The starting design is a nanobody directed at a helix-turn-helix protein from Alphaproteobacteria. All structures and changes in binding described here are computed, not measured.

Target: MSIRTREFDPARYLDNEDAIAAYVSDATESGNAQELAHALGVVARARGISDLSRRTGFTRQTLYKALSGEGNPELETIAKVADALGFRLTLVAKSGESAA

Starting design: EVQLVESGGGLVQPGGSLRLSCAASGFTFSSYWMSWVRQAPGKGLEWIGRINTGGTAFYNPSLKSLVTISRDNSKNTLYLQMNSLRAEDTATYYCARIDFGPYDYGIYRLIWGQGTTVTVSS

A model of the two together, with the target as the first chain:
Amino acid sequence: MSIRTREFDPARYLDNEDAIAAYVSDATESGNAQELAHALGVVARARGISDLSRRTGFTRQTLYKALSGEGNPELETIAKVADALGFRLTLVAKSGESAA
Amino acid sequence: EVQLVESGGGLVQPGGSLRLSCAASGFTFSSYWMSWVRQAPGKGLEWIGRINTGGTAFYNPSLKSLVTISRDNSKNTLYLQMNSLRAEDTATYYCARIDFGPYDYGIYRLIWGQGTTVTVSS
């Protein structure tokens, strides 16, 4: 018996800017920082960005830890990575429609 | 121990519909992103899509019009609805849990079971 596992690169399916934007938007819905951090790593791969360390000023090891989807990434790290990837972190107010 | 048990496969005519289910146990289902993948005979693995913890799905663009992924966190169950099935949709369909990879950023690590076979034939 073996537990079947396989690495899978979701970046292969993000071949246009609309797909990338949808992927990032979806990752923010949960409110889970690890899911957002992982999604930013996916975007870096989808855009072929191999120099994220240079762009952000973080070491490769720091980026690996922050973007792995594990741990507790710092807000500054997420913000700098998002900026380097062409995103701006914003807050969007939730609708109060259901509260009526 | 993590267990994923797919069901609902079988023989269906072209143009038909089929719903697959995946019963999850051995982990906190509501805390994990989930995925469906498939493998046609003699072919490589094809990703169908995934669904986040809140129930929002993202699909392989080539399959988006044919499939709907949903989940019921209260029943620990993942679903795949397939419509307008074609012969090329004949495959073994696998339910998978997504673990985010600790060794390379931006990579999913999929844990999957034995699958359920769907045959689309006249």

Numbering is sequential along each chain, with no antibody scheme. The binder's CDR3 loop, which includes positions 100 to 111, meets target His38, Arg45, Tyr64 and Leu67. Binder Tyr108, Leu110 and framework Trp112 then pair backbone to backbone with target Phe8, Arg6 and Arg4. CDR1 and CDR2 face the target's acidic Asp26, Glu29 and Glu35. Each round edits the parent, the best design so far, and only an improved variant replaces it.

## Round 1

With Trp33Tyr and Tyr105Ala, predicted binding goes up. In CDR1, Tyr33 keeps the hydrogen bond to target Glu35 but loses Ala27. Ala105 trades packing on target Gly41 and Arg45 for Tyr64, and binder Gly106 gains a backbone bond to target Leu67, perhaps because the loop can settle closer. Both edits carry forward.

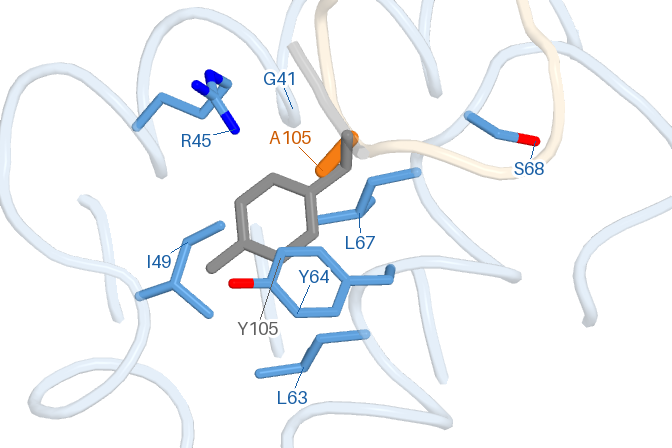
Tyr105Ala, with the old side chain gray, the new one orange, and target residues including Arg45, Tyr64 and Leu67 blue. Each close-up shows one of several predicted models, with close polar atoms joined by dashes; the description keeps to bonds found in a majority of the models.

## Round 2

Phe100Tyr and Ile107Thr are predicted to leave the binder holding far less tightly. In the parent, Phe100 rests against target Glu35 and His38, and Ile107 against Glu7, Asp9 and Arg45. Added polarity may disturb this packing, but the variant cannot be placed reliably.

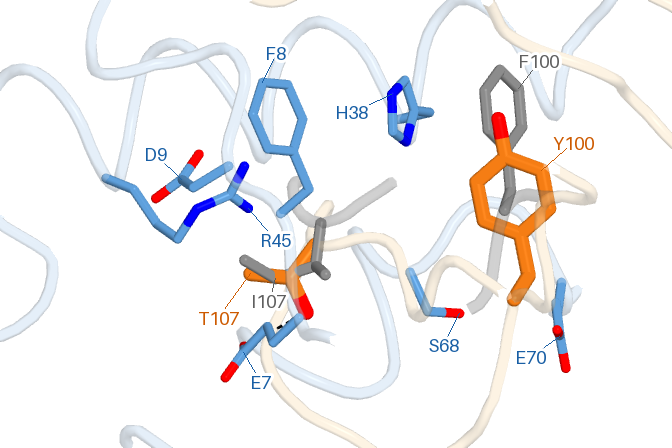
Phe100Tyr and Ile107Thr near target Glu7, His38 and Arg45.

## Round 3

If Asn52Ser and Ile107Met go ahead, the parent is expected to remain the better binder. In CDR2, the shorter Ser52 loses hydrogen bonds to target Asp26 and Glu29. Met107 retains isoleucine's contacts and adds target Phe8, so serine may be the cause, although neither edit is isolated.

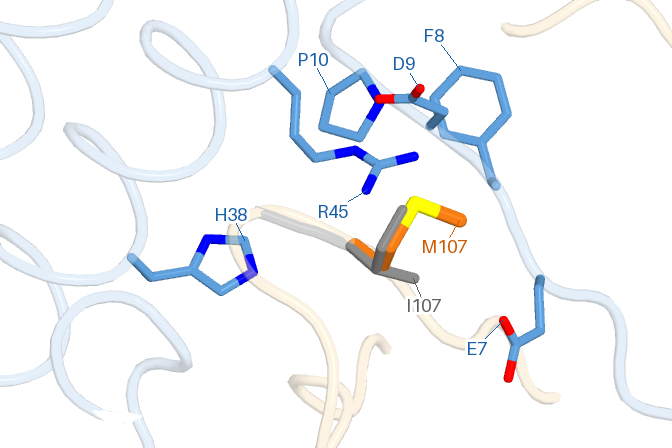
Ile107Met among target Glu7, Phe8, Asp9 and Arg45.

## Round 4

If you make Tyr108Val and Ile111Lys, predicted binding drops sharply. Val108 still pairs with target Phe8 but lacks the ring that lies against Pro10 and His38 and the hydroxyl that bonds to Tyr23. Lys111 keeps contact with target Ile3 and Thr5.

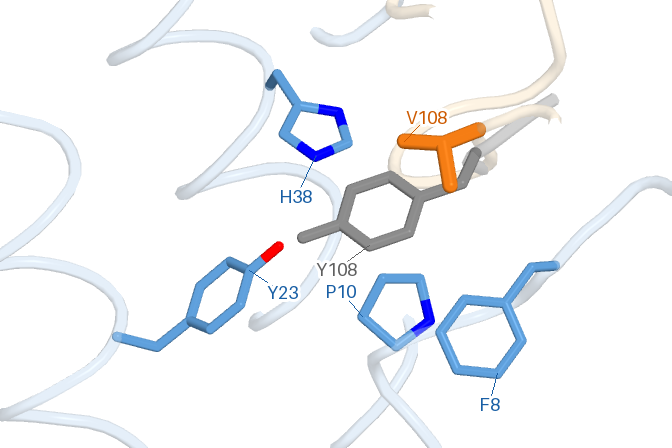
Tyr108Val with target Phe8, Pro10, Tyr23 and His38.

## Round 5

Phe100Tyr and Asp104Asn leave the binder with a weaker predicted hold. Tyr100 adds a hydrogen bond to target Glu35, and Asn104 replaces a like-charge approach to target Glu7 with another. These apparently favorable contacts do not explain the result.

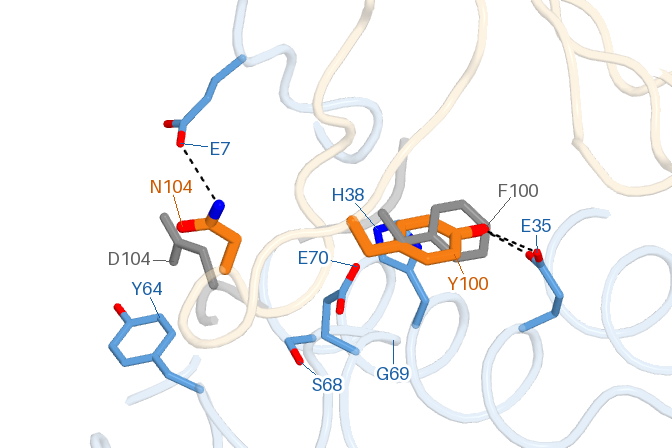
Phe100Tyr and Asp104Asn near target Glu7, Glu35 and His38.

## Round 6

Against Arg50Lys and Tyr103Gly, the parent is expected to bind better. Lys50 preserves CDR2's salt bridge to target Asp26, and position 103 hardly meets the target either way. Binder Gly106 loses its bond to target Leu67, possibly because another glycine loosens the loop.

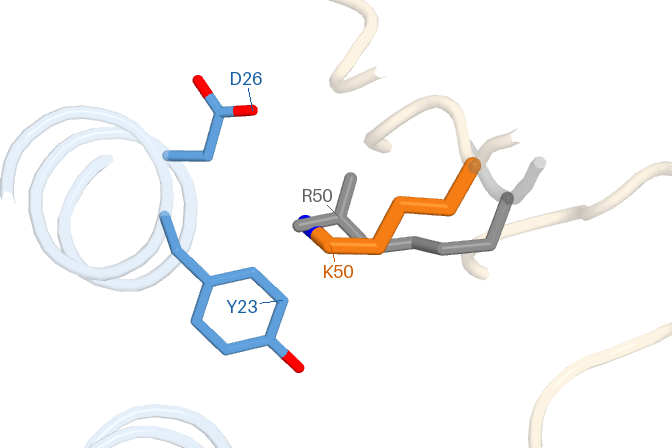
Arg50Lys beside target Tyr23 and Asp26.

## Round 7

With Gly101Ser and Tyr103His, computed binding rises. Where glycine only grazes the target, Ser101 hydrogen-bonds to its Glu7, while His103 stays peripheral. Binder Ala105 also gains a backbone bond to target Arg45, suggesting a better-anchored loop. Both edits carry forward.

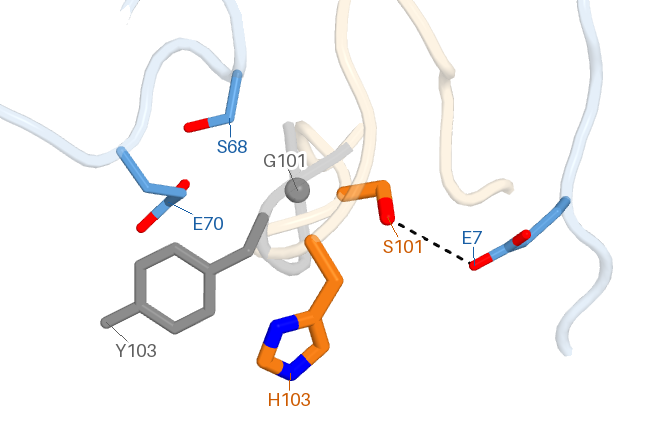
Gly101Ser and Tyr103His near target Glu7, Ser68 and Glu70.

## Round 8

Leu110Asp is predicted to leave the binder much more weakly attached. Leu110 pairs with the backbone of target Arg6 and covers Phe8, whereas the variant has no dependable pose. A carboxylate probably suits that aromatic surface poorly.

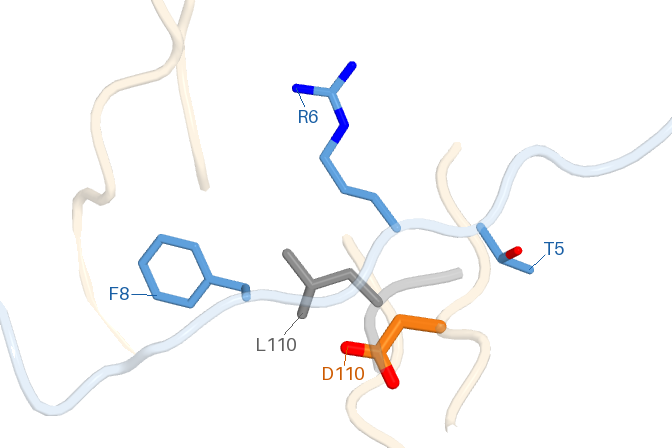
Leu110Asp, laid onto the parent's pose, with target Thr5, Arg6 and Phe8.

## Round 9

If Ala105Leu goes ahead, the parent is expected to be much the better binder. Leucine adds contact with target Gly41 and Ile49, but CDR1 and CDR2 lose hydrogen bonds to target Glu35, Asp26 and Glu29. The extra bulk may shift the whole binder.

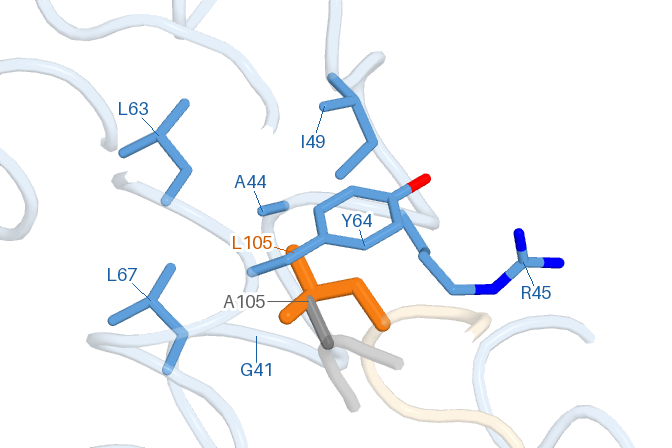
Ala105Leu among target Gly41, Ile49, Tyr64 and Leu67.

## Round 10

If you make Asp104Arg and Arg109Asp, predicted binding goes down. Arg104 turns repulsion from target Glu7 into a salt bridge but approaches the target's positive Arg45. Position 109, previously marginal, now brings negative charge near Glu7. Binder residues 101, 105 and 106 lose their hydrogen bonds to the target.

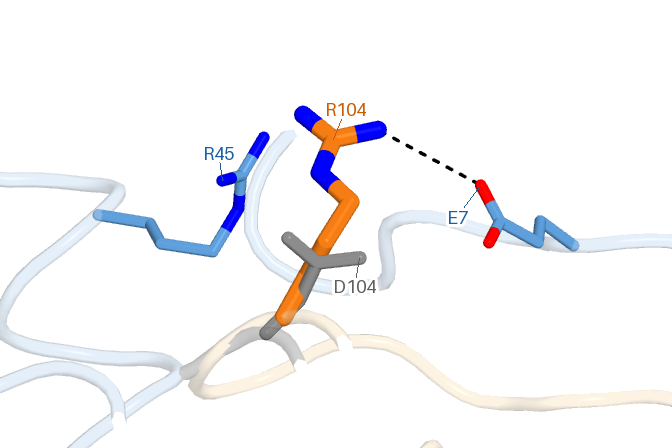
Asp104Arg with target Glu7 and Arg45.

## Round 11

Thr53Val and Gly106Asn are predicted to loosen binding greatly. In the parent, CDR2's Thr53 only brushes target Ser30, while Gly106 bonds to the backbone of target Leu67. A side chain at 106 may not fit, but the variant's pose is too uncertain to tell.

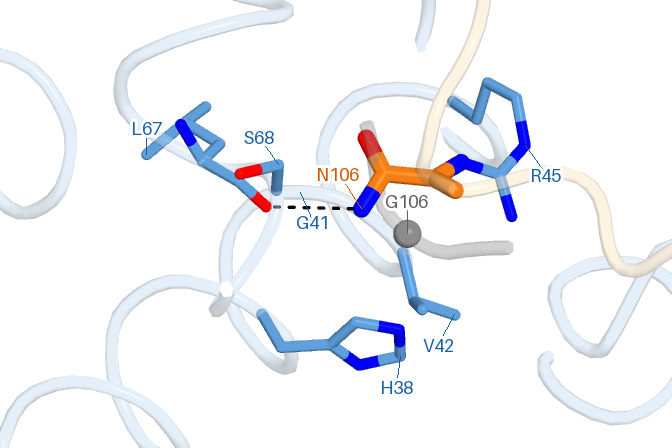
Gly106Asn near target His38, Gly41 and Leu67.

## Round 12

Against Pro102Asn and Ile107Lys, the parent is expected to bind far better. Asn102 gains a backbone bond to target Glu70 but gives up proline's rigidity. Lys107 forms a salt bridge with target Glu7, yet loses Phe8 and Asp9 and sits near Arg45. Lost packing and repulsion may outweigh the new bonds.

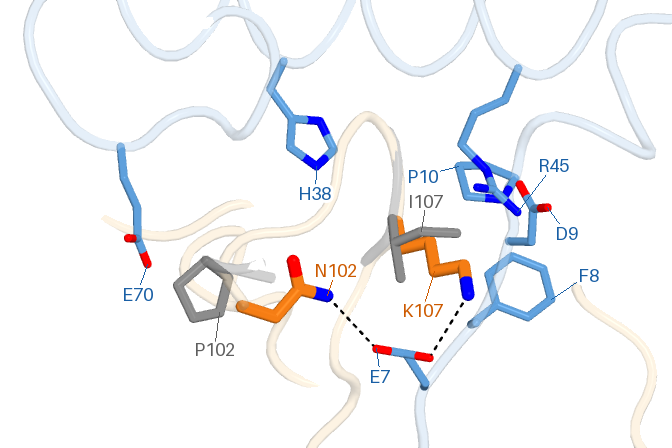
Pro102Asn and Ile107Lys near target Glu7, Arg45 and Glu70.

## Round 13

With Tyr33Trp, predicted binding goes up. The larger ring keeps the hydrogen bond to target Glu35 and reaches Ala27 again, which apparently outweighs losing the salt bridge between binder Arg50 and target Asp26. The edit carries forward, restoring the starting residue.

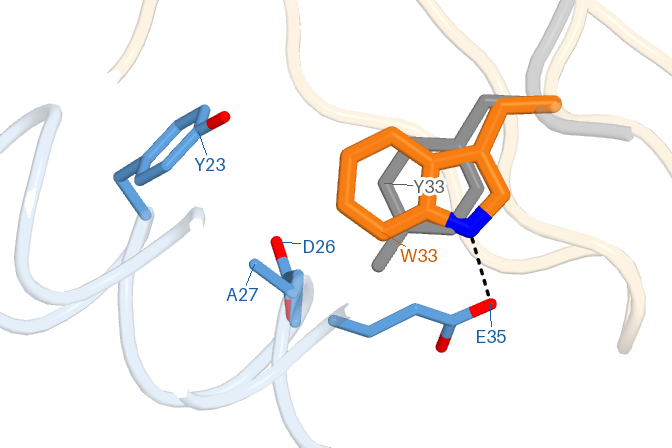
Tyr33Trp beside target Ala27 and Glu35.

## Round 14

Ala57Tyr and Ile107His leave the binder with a far weaker modelled grip. CDR2 position 57 scarcely contacts target Asp26 either way. His107 hydrogen-bonds to target Arg45 but loses packing against Glu7 and Phe8, suggesting a poorer fit than isoleucine. Binder Asn52 also loses hydrogen bonds.

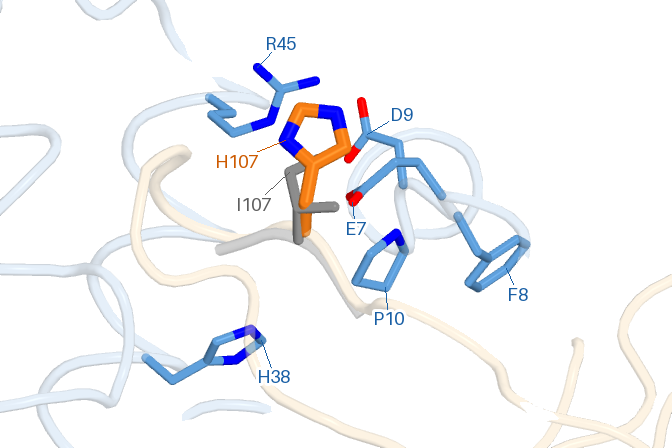
Ile107His among target Glu7, Phe8, Asp9 and Arg45.

## Round 15

If Ala105Tyr goes ahead, the parent is expected to stay the stronger binder. Tyrosine reaches target Gly41 but forfeits the backbone bond to Arg45, and binder Pro61 leaves target Tyr13. This lone reversal supports alanine as the useful edit of round 1.

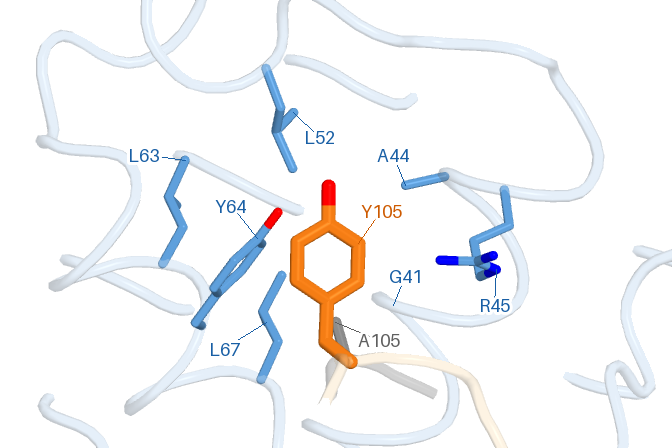
Ala105Tyr among target Gly41, Arg45, Tyr64 and Leu67.

## Round 16

If you make Gly106His and Ile111Tyr, computed binding falls steeply. His106 presses against the target helix from His38 to Arg45 and loses glycine's backbone pairing with Leu67, though it still bonds to that residue. Tyr111 adds target Thr5. Binder Trp33, Asn52 and Phe100 lose contacts, consistent with displacement.

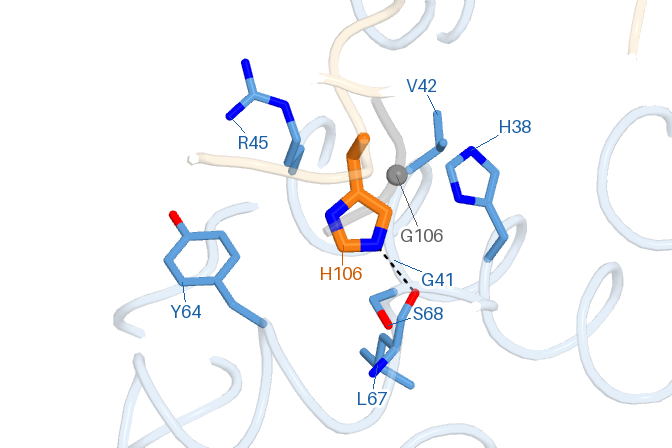
Gly106His with target His38, Val42, Arg45 and Leu67.

## Round 17

Gly106Phe and Leu110Phe are predicted to leave the binder far less tightly bound. Phe110 reproduces leucine's contacts. Phe106 packs widely but loses the backbone bond to target Leu67, and CDR2 loses its bonds to target Glu29, again suggesting that bulk at 106 moves the binder.

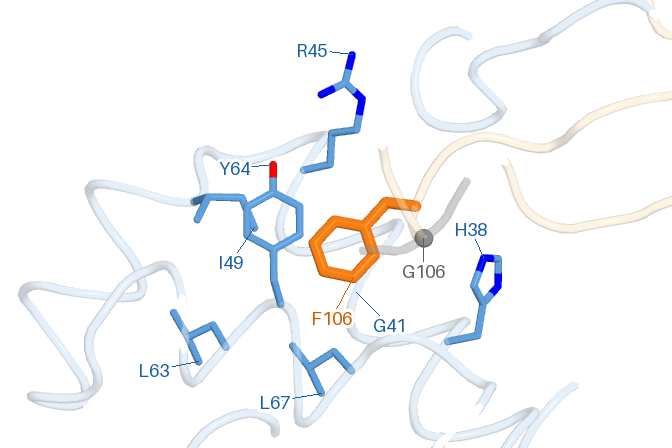
Gly106Phe among target Gly41, Ile49, Tyr64 and Leu67.

## Round 18

Against Trp33Lys and Asp104Ser, the parent is expected to bind much better. Lys33 forms a salt bridge with target Glu35 but leaves Ala27. Ser104 avoids target Glu7 but surrenders the salt bridge that this parent makes with Arg45. Either loss could contribute.

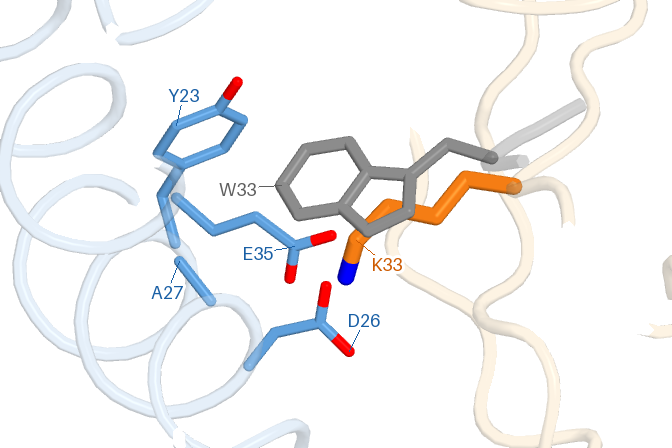
Trp33Lys beside target Ala27 and Glu35.

## Round 19

With Ser101Tyr and Ala105Phe, predicted binding declines greatly. Tyr101 keeps the hydrogen bond to target Glu7. Phe105 adds target Gly41, Ala44 and Ile49 but loses the backbone bond to Arg45, while binder Trp33 and Asn52 lose contacts. Crowding at 105 is again plausible.

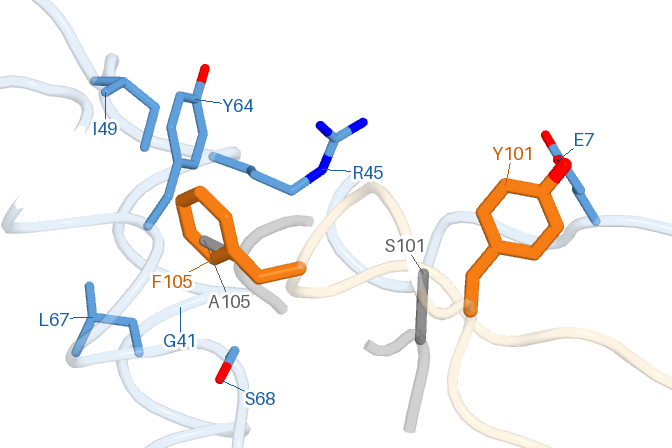
Ser101Tyr and Ala105Phe near target Glu7, Arg45 and Tyr64.

## The final design and the target's preferences

The best design comes from round 13. It differs from the start by Gly101Ser, Tyr103His and Tyr105Ala, and is predicted to bind far better, with a confidently modelled interface.

Final design: EVQLVESGGGLVQPGGSLRLSCAASGFTFSSYWMSWVRQAPGKGLEWIGRINTGGTAFYNPSLKSLVTISRDNSKNTLYLQMNSLRAEDTATYYCARIDFSPHDAGIYRLIWGQGTTVTVSS

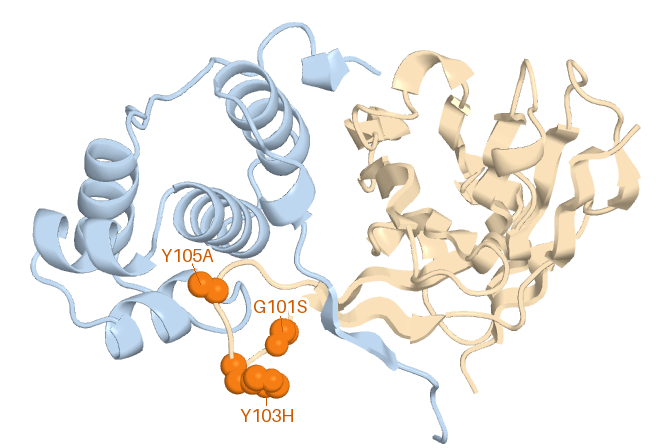
The final complex, with the target pale blue, the binder pale orange and side chains that differ from the start as orange spheres.

The predictions favor a binder that pairs its backbone with the target's N-terminal strand and covers target Phe8 with hydrophobic side chains: isoleucine at 107, tyrosine at 108 and leucine at 110. Beside target Leu67 they favor small residues, Ala105 and Gly106, whose backbones make hydrogen bonds. Binder Trp33, Asn52 and Thr56 supply hydrogen bonds to the acidic patch, while Phe100 packs against target His38. Ser101 and Asp104 provide polar partners for target Glu7 and Arg45.

The predictions disfavor bulk at 105 or 106, negative charge at 110, and polar replacements at 107, although only positions 33, 105 and 110 are tested alone. Extra local contacts or salt bridges often fail to improve predicted binding when contacts elsewhere are lost.